The target, a DUF1127 domain-containing protein from Bradyrhizobium: MSSAIELIVDGYARLKDRQSLEELRMHRRRLAVDLKARTGFDCRWSIAQVEQDIAVIEAGLETLSSPADRGQLPSQPIRRFAARA

The starting design, a 93-residue minibinder: QSEKEFFEEPFKDLVKFLASLIPDEKDKKEFEKIGNKLIEELEKSLDEFIEFVEEVGGGILSKEEIEKTPNNIFIAFQGKLMQEFAEYLKRKN

A model of the two together, with the target as the first chain:
């Protein structure tokens, strides 16, 4: 899965640029609202694409909210000291 | 009202918005040229628009699929423009 929105979101996530992702999400949200309010053309498929973009952006923002794993340690080493009471 | 006329304002707005995320003025203007070219080609004809979109090689839709898919012009336009932005962003990382 390598859509253009995924590439953009991955790029900003690697840069830790939450602000740009939030602006992108807001633009997508405003567009979806605007398209839903318009008449004269059936834009359901366009709305669906914009909604999918929002989901991708939100997933990227979620990765920036995850705890930093700078040490890349899953957890403390397994210790059996409790068994040696 | 045709799909291209319906989406003209959203297309121009998308170009302006994505350009606003580009801090370097030279890079911003280059991106705007691409976006404005997409709009210009769509104004000329669907065939020329499809040709320009396919230059990316993204393979979003074939010409036949574009002509028959609902909202296909929106999907192709935003896909191409966002692919160009993704390539800009890749060059800057």
């Amino acid at each position: 899965m390598s859509s253009a929105i995924e590439l953009i979101v991955d790029g900003y996530a690697r840069l830790k640029d939450r602000q740009s992702l939030e602006e992108l999400r807001m633009h997508r949200r405003r567009l979806a609202v605007d398209l839903k309010a318009r008449t004269g053309f059936d834009c359901r498929w366009s709305i669906a694409q914009v909604e999918q973009d929002i989901a991708v952006i939100e997933a990227g923002l979620e990765t920036l909210s995850s705890p930093a794993d700078r040490g890349q340690l899953p957890s403390q080493p397994i210790r059996r000291f409790a068994a040696r009471a | 009202q045709s799909e291209k006329e319906f989406f003209e304002e959203p297309f121009k707005d998308l170009v302006k918005f994505l350009a606003s995320l580009i801090p370097d003025e030279k890079d911003k203007k280059e991106f705007e040229k691409i976006g404005n070219k997409l709009i210009e080609e769509l104004e000329k004809s669907l065939d020329e628009f499809i040709e320009f979109v396919e230059e990316v090689g993204g393979g979003i839709l074939s010409k036949e699929e574009i002509e028959k898919t609902p909202n296909n012009i929106f999907i192709a336009f935003q896909g191409k423009l966002m692919q160009e932005f993704a390539e800009y962003l890749k060059r800057k990382n």

The site is mostly helical. The target offers nonpolar surfaces around I8 and Y12 and around L31 and L35, polar side chains including H27, R28 and D53, and a loop carrying F41 and D42 that leads into W45 and S46. The binder meets these with its first and third helices. All structures and binding outcomes here are predicted by computation, and none has been measured.

The first mutant, L14→N/Q78→N, is a poorer predicted binder than the start. In helix 1, N14 gains a hydrogen bond to target R28. In helix 3, the shorter N78 keeps glutamine's bond to R28 but no longer reaches target D53. Either replacement could be responsible.

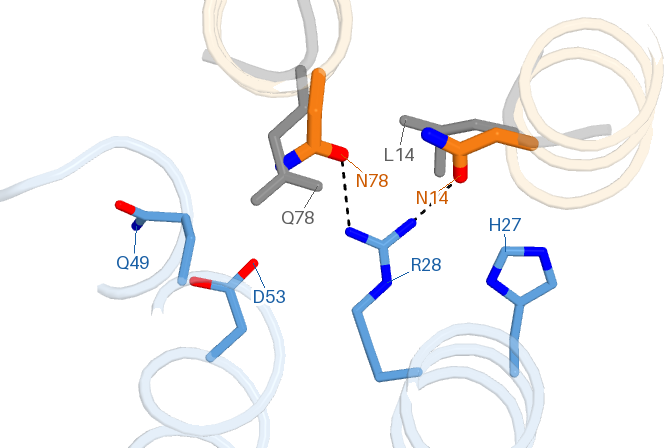
L14→N and Q78→N near target H27, R28 and D53, with old side chains gray, new ones orange and target residues blue. These views use one predicted model apiece and draw its polar contacts as dashes; the discussion ignores those that don't recur across predictions.

F74→M/N93→D brings a large predicted loss. The helix 3 methionine keeps target L31 and adds L35, but gives up the ring's contacts with S46 and V50. At the binder's end, D93 trades target L15 for a salt bridge to R14. Binder N71 also loses hydrogen bonds to the target backbone.

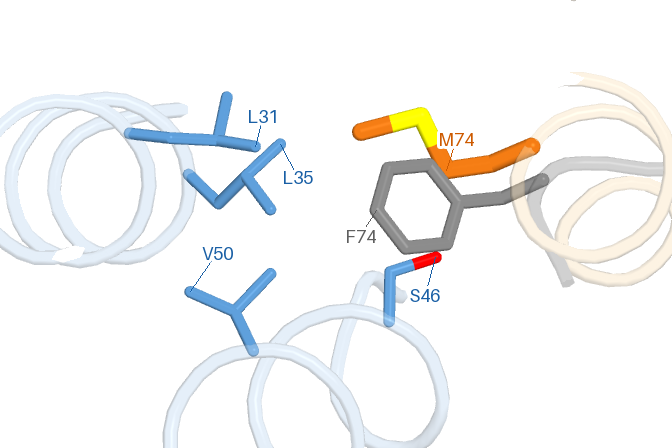
F74→M among target L31, L35, S46 and V50.

With D13→S/F85→I, predicted binding is far poorer, and the binder cannot be placed reliably. The pair removes an aspartate that hydrogen-bonds to target H27 and a ring that rests against target I8 and Y12; their effects cannot be separated.

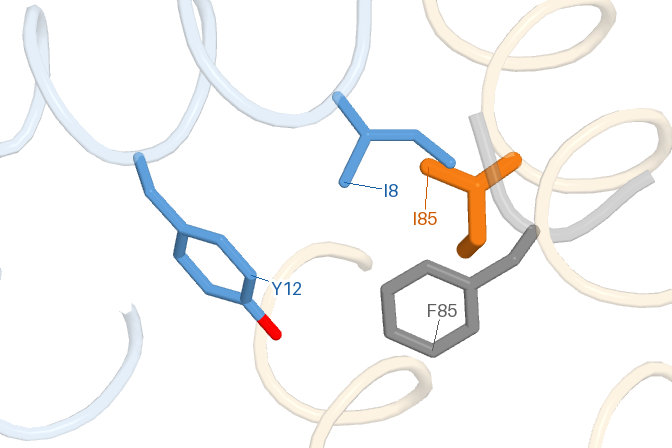
F85→I beside target I8 and Y12.

L89→R alone is a large predicted loss. The leucine, late in helix 3, lies against target I8, G11 and Y12. The mutant has no dependable pose, probably because a long, charged side chain fits that largely nonpolar patch badly.

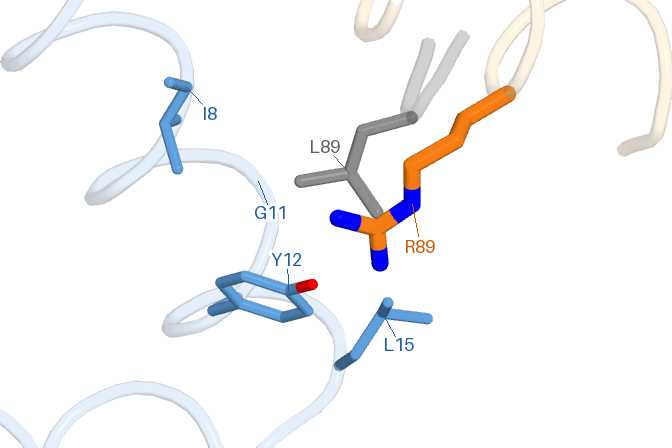
L89→R laid onto the earlier design's pose, near target I8, G11, Y12 and L15.

E67→D gives a better predicted binder and becomes the best design so far. The helix 3 glutamate has no steady partner, whereas aspartate touches target W45, as binder K68 now does too. The shorter side chain may let the helix settle against the tryptophan, despite the like charge of target D42 nearby.

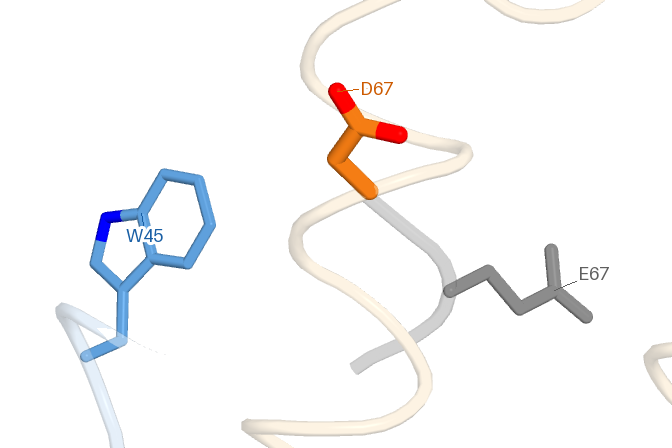
E67→D beside target W45, with the old binder laid onto the new pose.

On that background, N71→Y/M82→A is a much poorer predicted binder, with no trustworthy placement. Binder N71 hydrogen-bonds to the backbone of target D42 and S46 and to the S46 side chain, an arrangement tyrosine is unlikely to reproduce. Alanine, meanwhile, lacks methionine's reach toward target I5, I8 and R28.

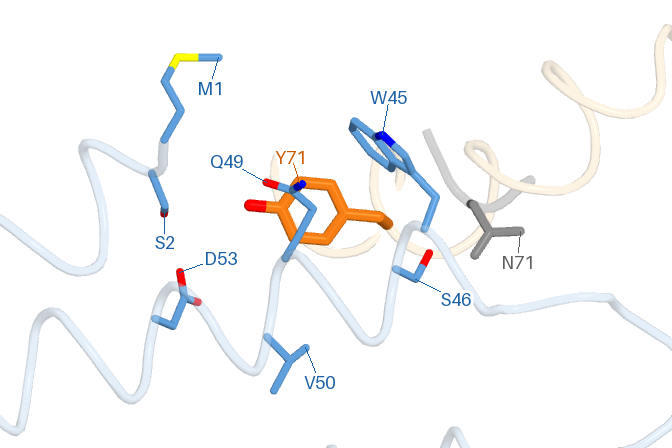
N71→Y with target W45, S46, Q49, V50 and D53.

N71→Y/L89→W also produces a large predicted loss and an uncertain pose. The binder again gives up the N71 amide, while a bulky indole replaces the leucine against target I8 and Y12. Crowding is plausible at either position.

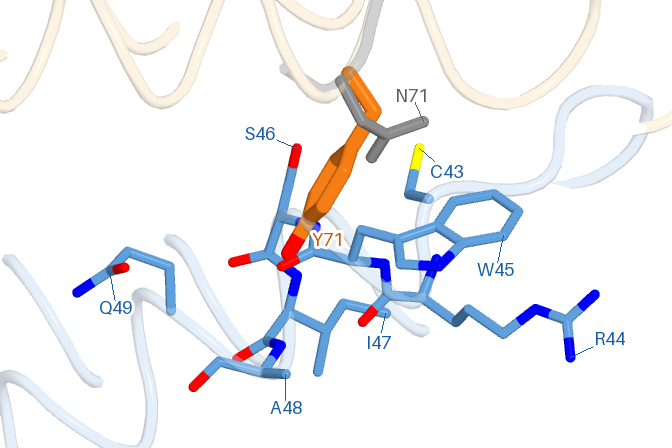
N71→Y laid onto the earlier design's pose, alongside target C43 through Q49.

F17→L, in helix 1, makes a far poorer predicted binder. Leucine touches the same target residues, E23, L24 and H27, so its partners alone do not explain the drop. Binder D13 loses its bond to H27, suggesting that the broad ring helps hold this region in register.

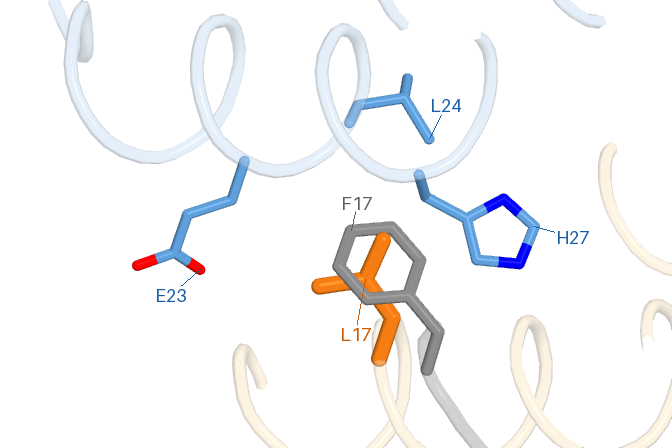
F17→L against target E23, L24 and H27.

D67→E/M82→F is a predicted loss. F82 keeps target I5 and I8 and exchanges R28 for A4, while binder positions 67 and 68 both let go of target W45. Undoing the earlier gain probably contributes, so the phenylalanine's own effect is unclear.

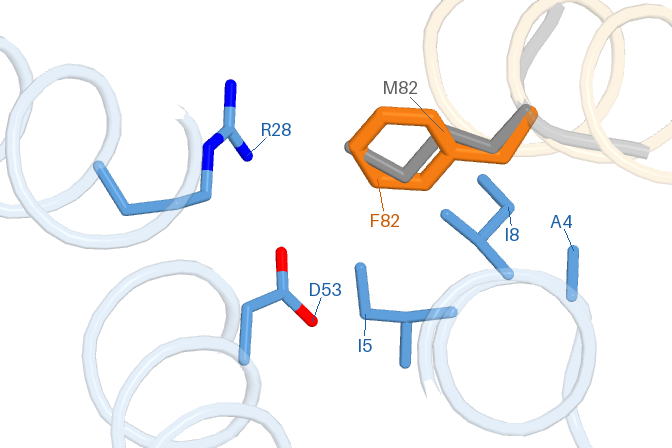
M82→F among target A4, I5, I8, R28 and D53.

A large predicted loss follows D67→T/F85→P, and no convincing complex emerges. Threonine replaces the aspartate beside target W45, and proline removes the ring against target I8 and Y12. Lacking a backbone amide hydrogen, proline may also distort helix 3.

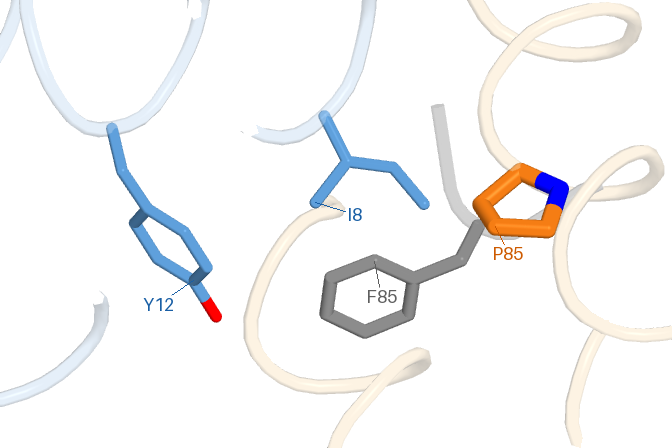
F85→P beside target I8 and Y12.

D13→E/M82→Q leaves predicted binding about the same and is not kept. E13 only grazes target H27, losing the hydrogen bond, while Q82 stays against target I8 and bonds to D53. Both changes may be mild, or they may offset each other.

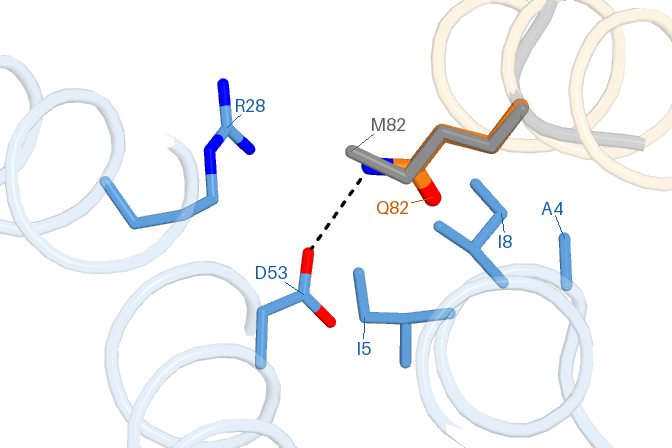
M82→Q with target A4, I5, I8, R28 and D53.

Q78→A is a much poorer predicted binder, whose position on the target is unresolved. In the best design so far, this helix 3 glutamine hydrogen-bonds to target R28. A methyl group cannot do so, which suggests that the polar link matters.

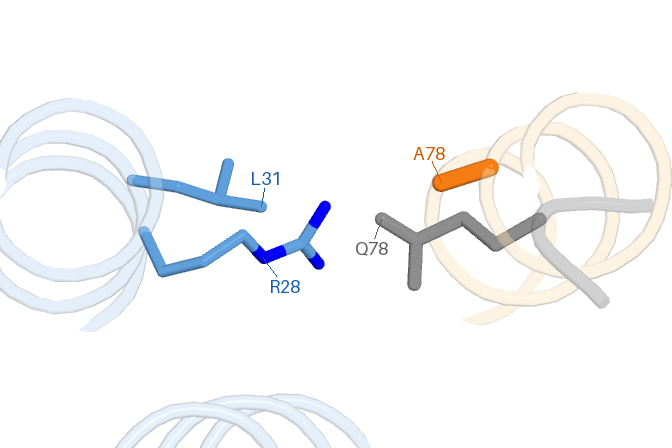
Q78→A near target R28 and L31.

For D13→A/E64→K, the predicted loss is large. Alanine cannot hydrogen-bond to target H27, and K64 loses glutamate's faint contact with target W45. Since the mutant carrying E13 loses the same bond without evident cost, the shift toward positive charge may matter too.

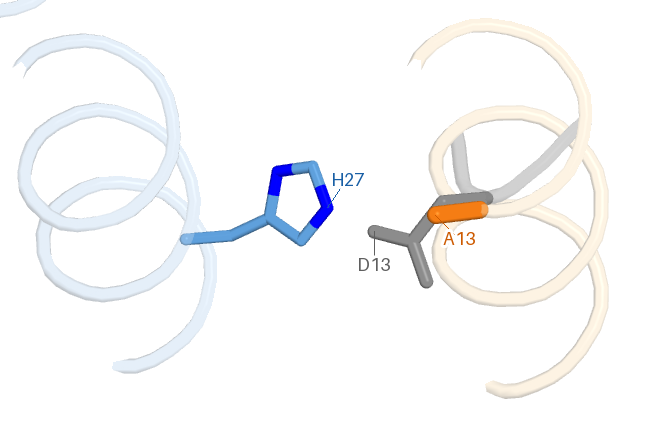
D13→A beside target H27.

E3→M/P10→L yields a predicted gain, and both replacements are carried forward with D67. M3 meets target F41 as glutamate did, but without a charge, and L10 extends proline's contact with target L31 to L35. Better nonpolar coverage and a more regular helix 1 are plausible reasons, though neither replacement is tested alone. Binder D67 also gains a hydrogen bond to the backbone of target D42.

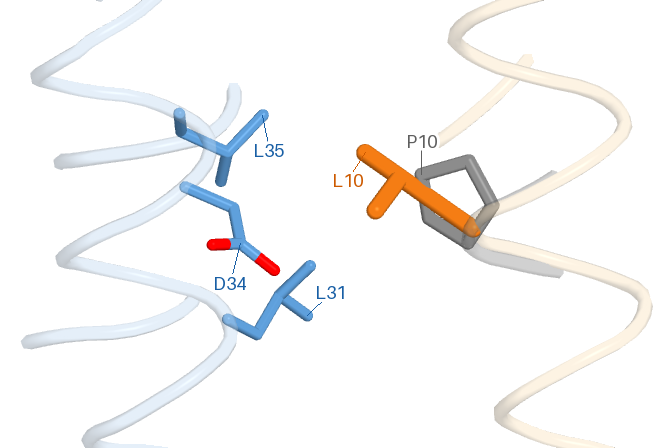
P10→L near target L31, D34 and L35.

Against this new best design so far, F7→L/P70→A makes little predicted difference and is set aside. Both positions touch target F41 before and after, so smaller nonpolar side chains appear adequate there.

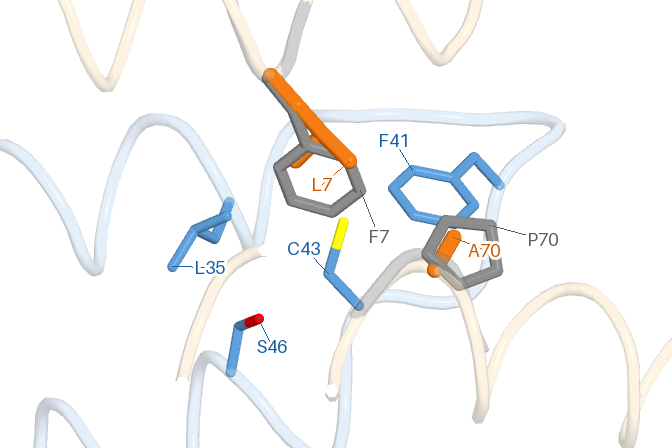
F7→L and P70→A around target L35, F41, C43 and S46.

N71→W causes a large predicted loss. The indole lies against target W45, S46 and Q49, but asparagine's hydrogen bonds to D42 and S46 are gone. This isolates position 71 and suggests that bulk cannot substitute for a small amide fitted to the start of the target helix.

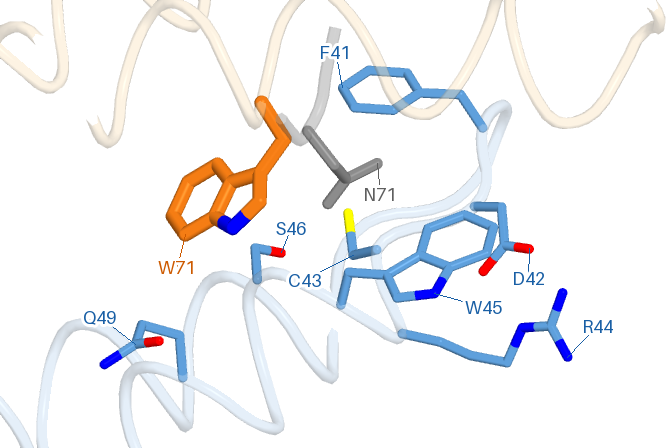
N71→W alongside target F41 through S46 and Q49.

Predicted binding is essentially unchanged by Q83→R, which is not retained. The helix 3 glutamine only brushes target A4 and L7, whereas arginine contacts A4 and bonds to the backbone of S2. Contacts so near the target's N terminus may add little.

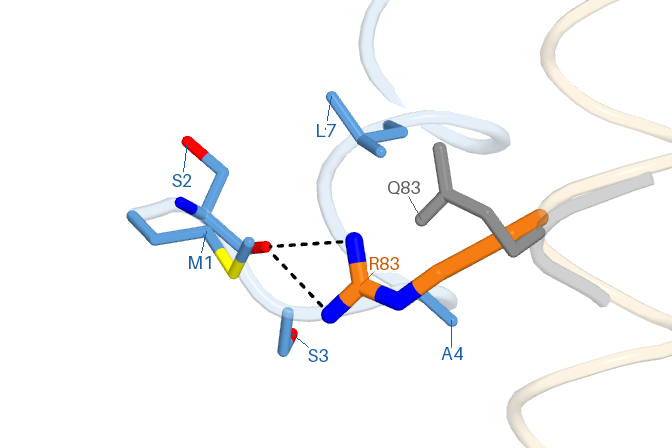
Q83→R near target M1 through A4 and L7.

E64→F/P70→Y comes out about even in predicted binding and is also left behind. F64 touches target W45, as glutamate does in this background, while Y70 loses proline's contact with target F41. Adding these rings brings no evident benefit.

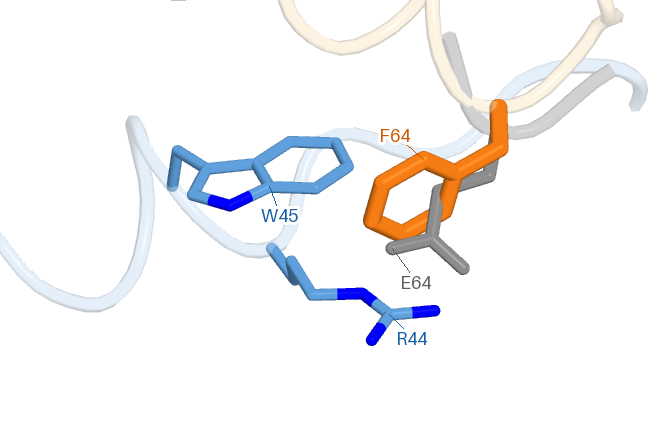
E64→F beside target R44 and W45.

L89→Q is neither a predicted gain nor a loss, so leucine stays. Glutamine gives up target G11 and Y12 but remains against I8 and hydrogen-bonds to its backbone. A neutral polar side chain thus seems acceptable where arginine, in the starting design, is not.

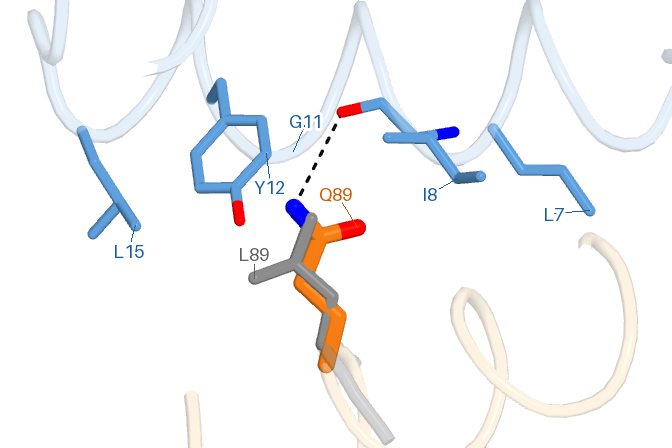
L89→Q among target L7, I8, G11, Y12 and L15.

The best design overall carries E3→M/P10→L/E67→D and is a far better predicted binder than the start, with a confidently modelled interface. Its sequence is: QSMKEFFEELFKDLVKFLASLIPDEKDKKEFEKIGNKLIEELEKSLDEFIEFVEEVGGGILSKEEIDKTPNNIFIAFQGKLMQEFAEYLKRKN

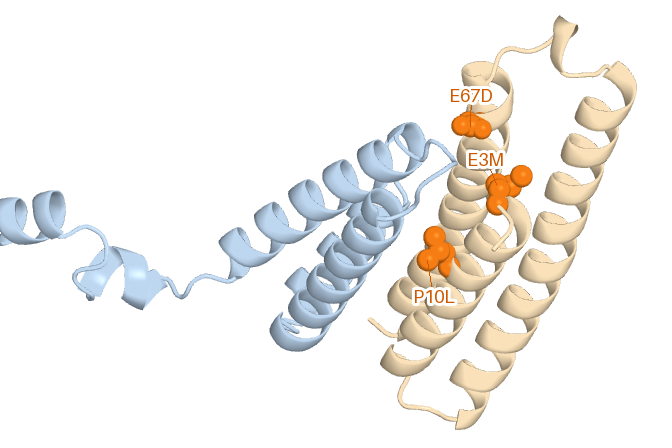
The final complex, with the target pale blue, the binder pale orange and side chains that differ from the start as orange spheres.

For this target, the predictions favor nonpolar coverage combined with well-placed amides. The clearest requirements on the binder are asparagine at 71 for target D42 and S46, glutamine at 78 for target R28, and phenylalanine rather than leucine at 17 against target E23, L24 and H27. They also favor the short aspartate at 67 beside the target loop, and M3 with L10, as a pair, over target F41, L31 and L35.

Binder F74, F85 and an acidic residue at 13 are prudent to keep, although that evidence comes only from paired replacements. Positions 7, 64, 70, 82 and 83 appear to allow some variation, and 89 accepts leucine or glutamine. The predictions argue against bulky aromatics at 71, truncation at 78, arginine at 89 and, less directly, proline at 85.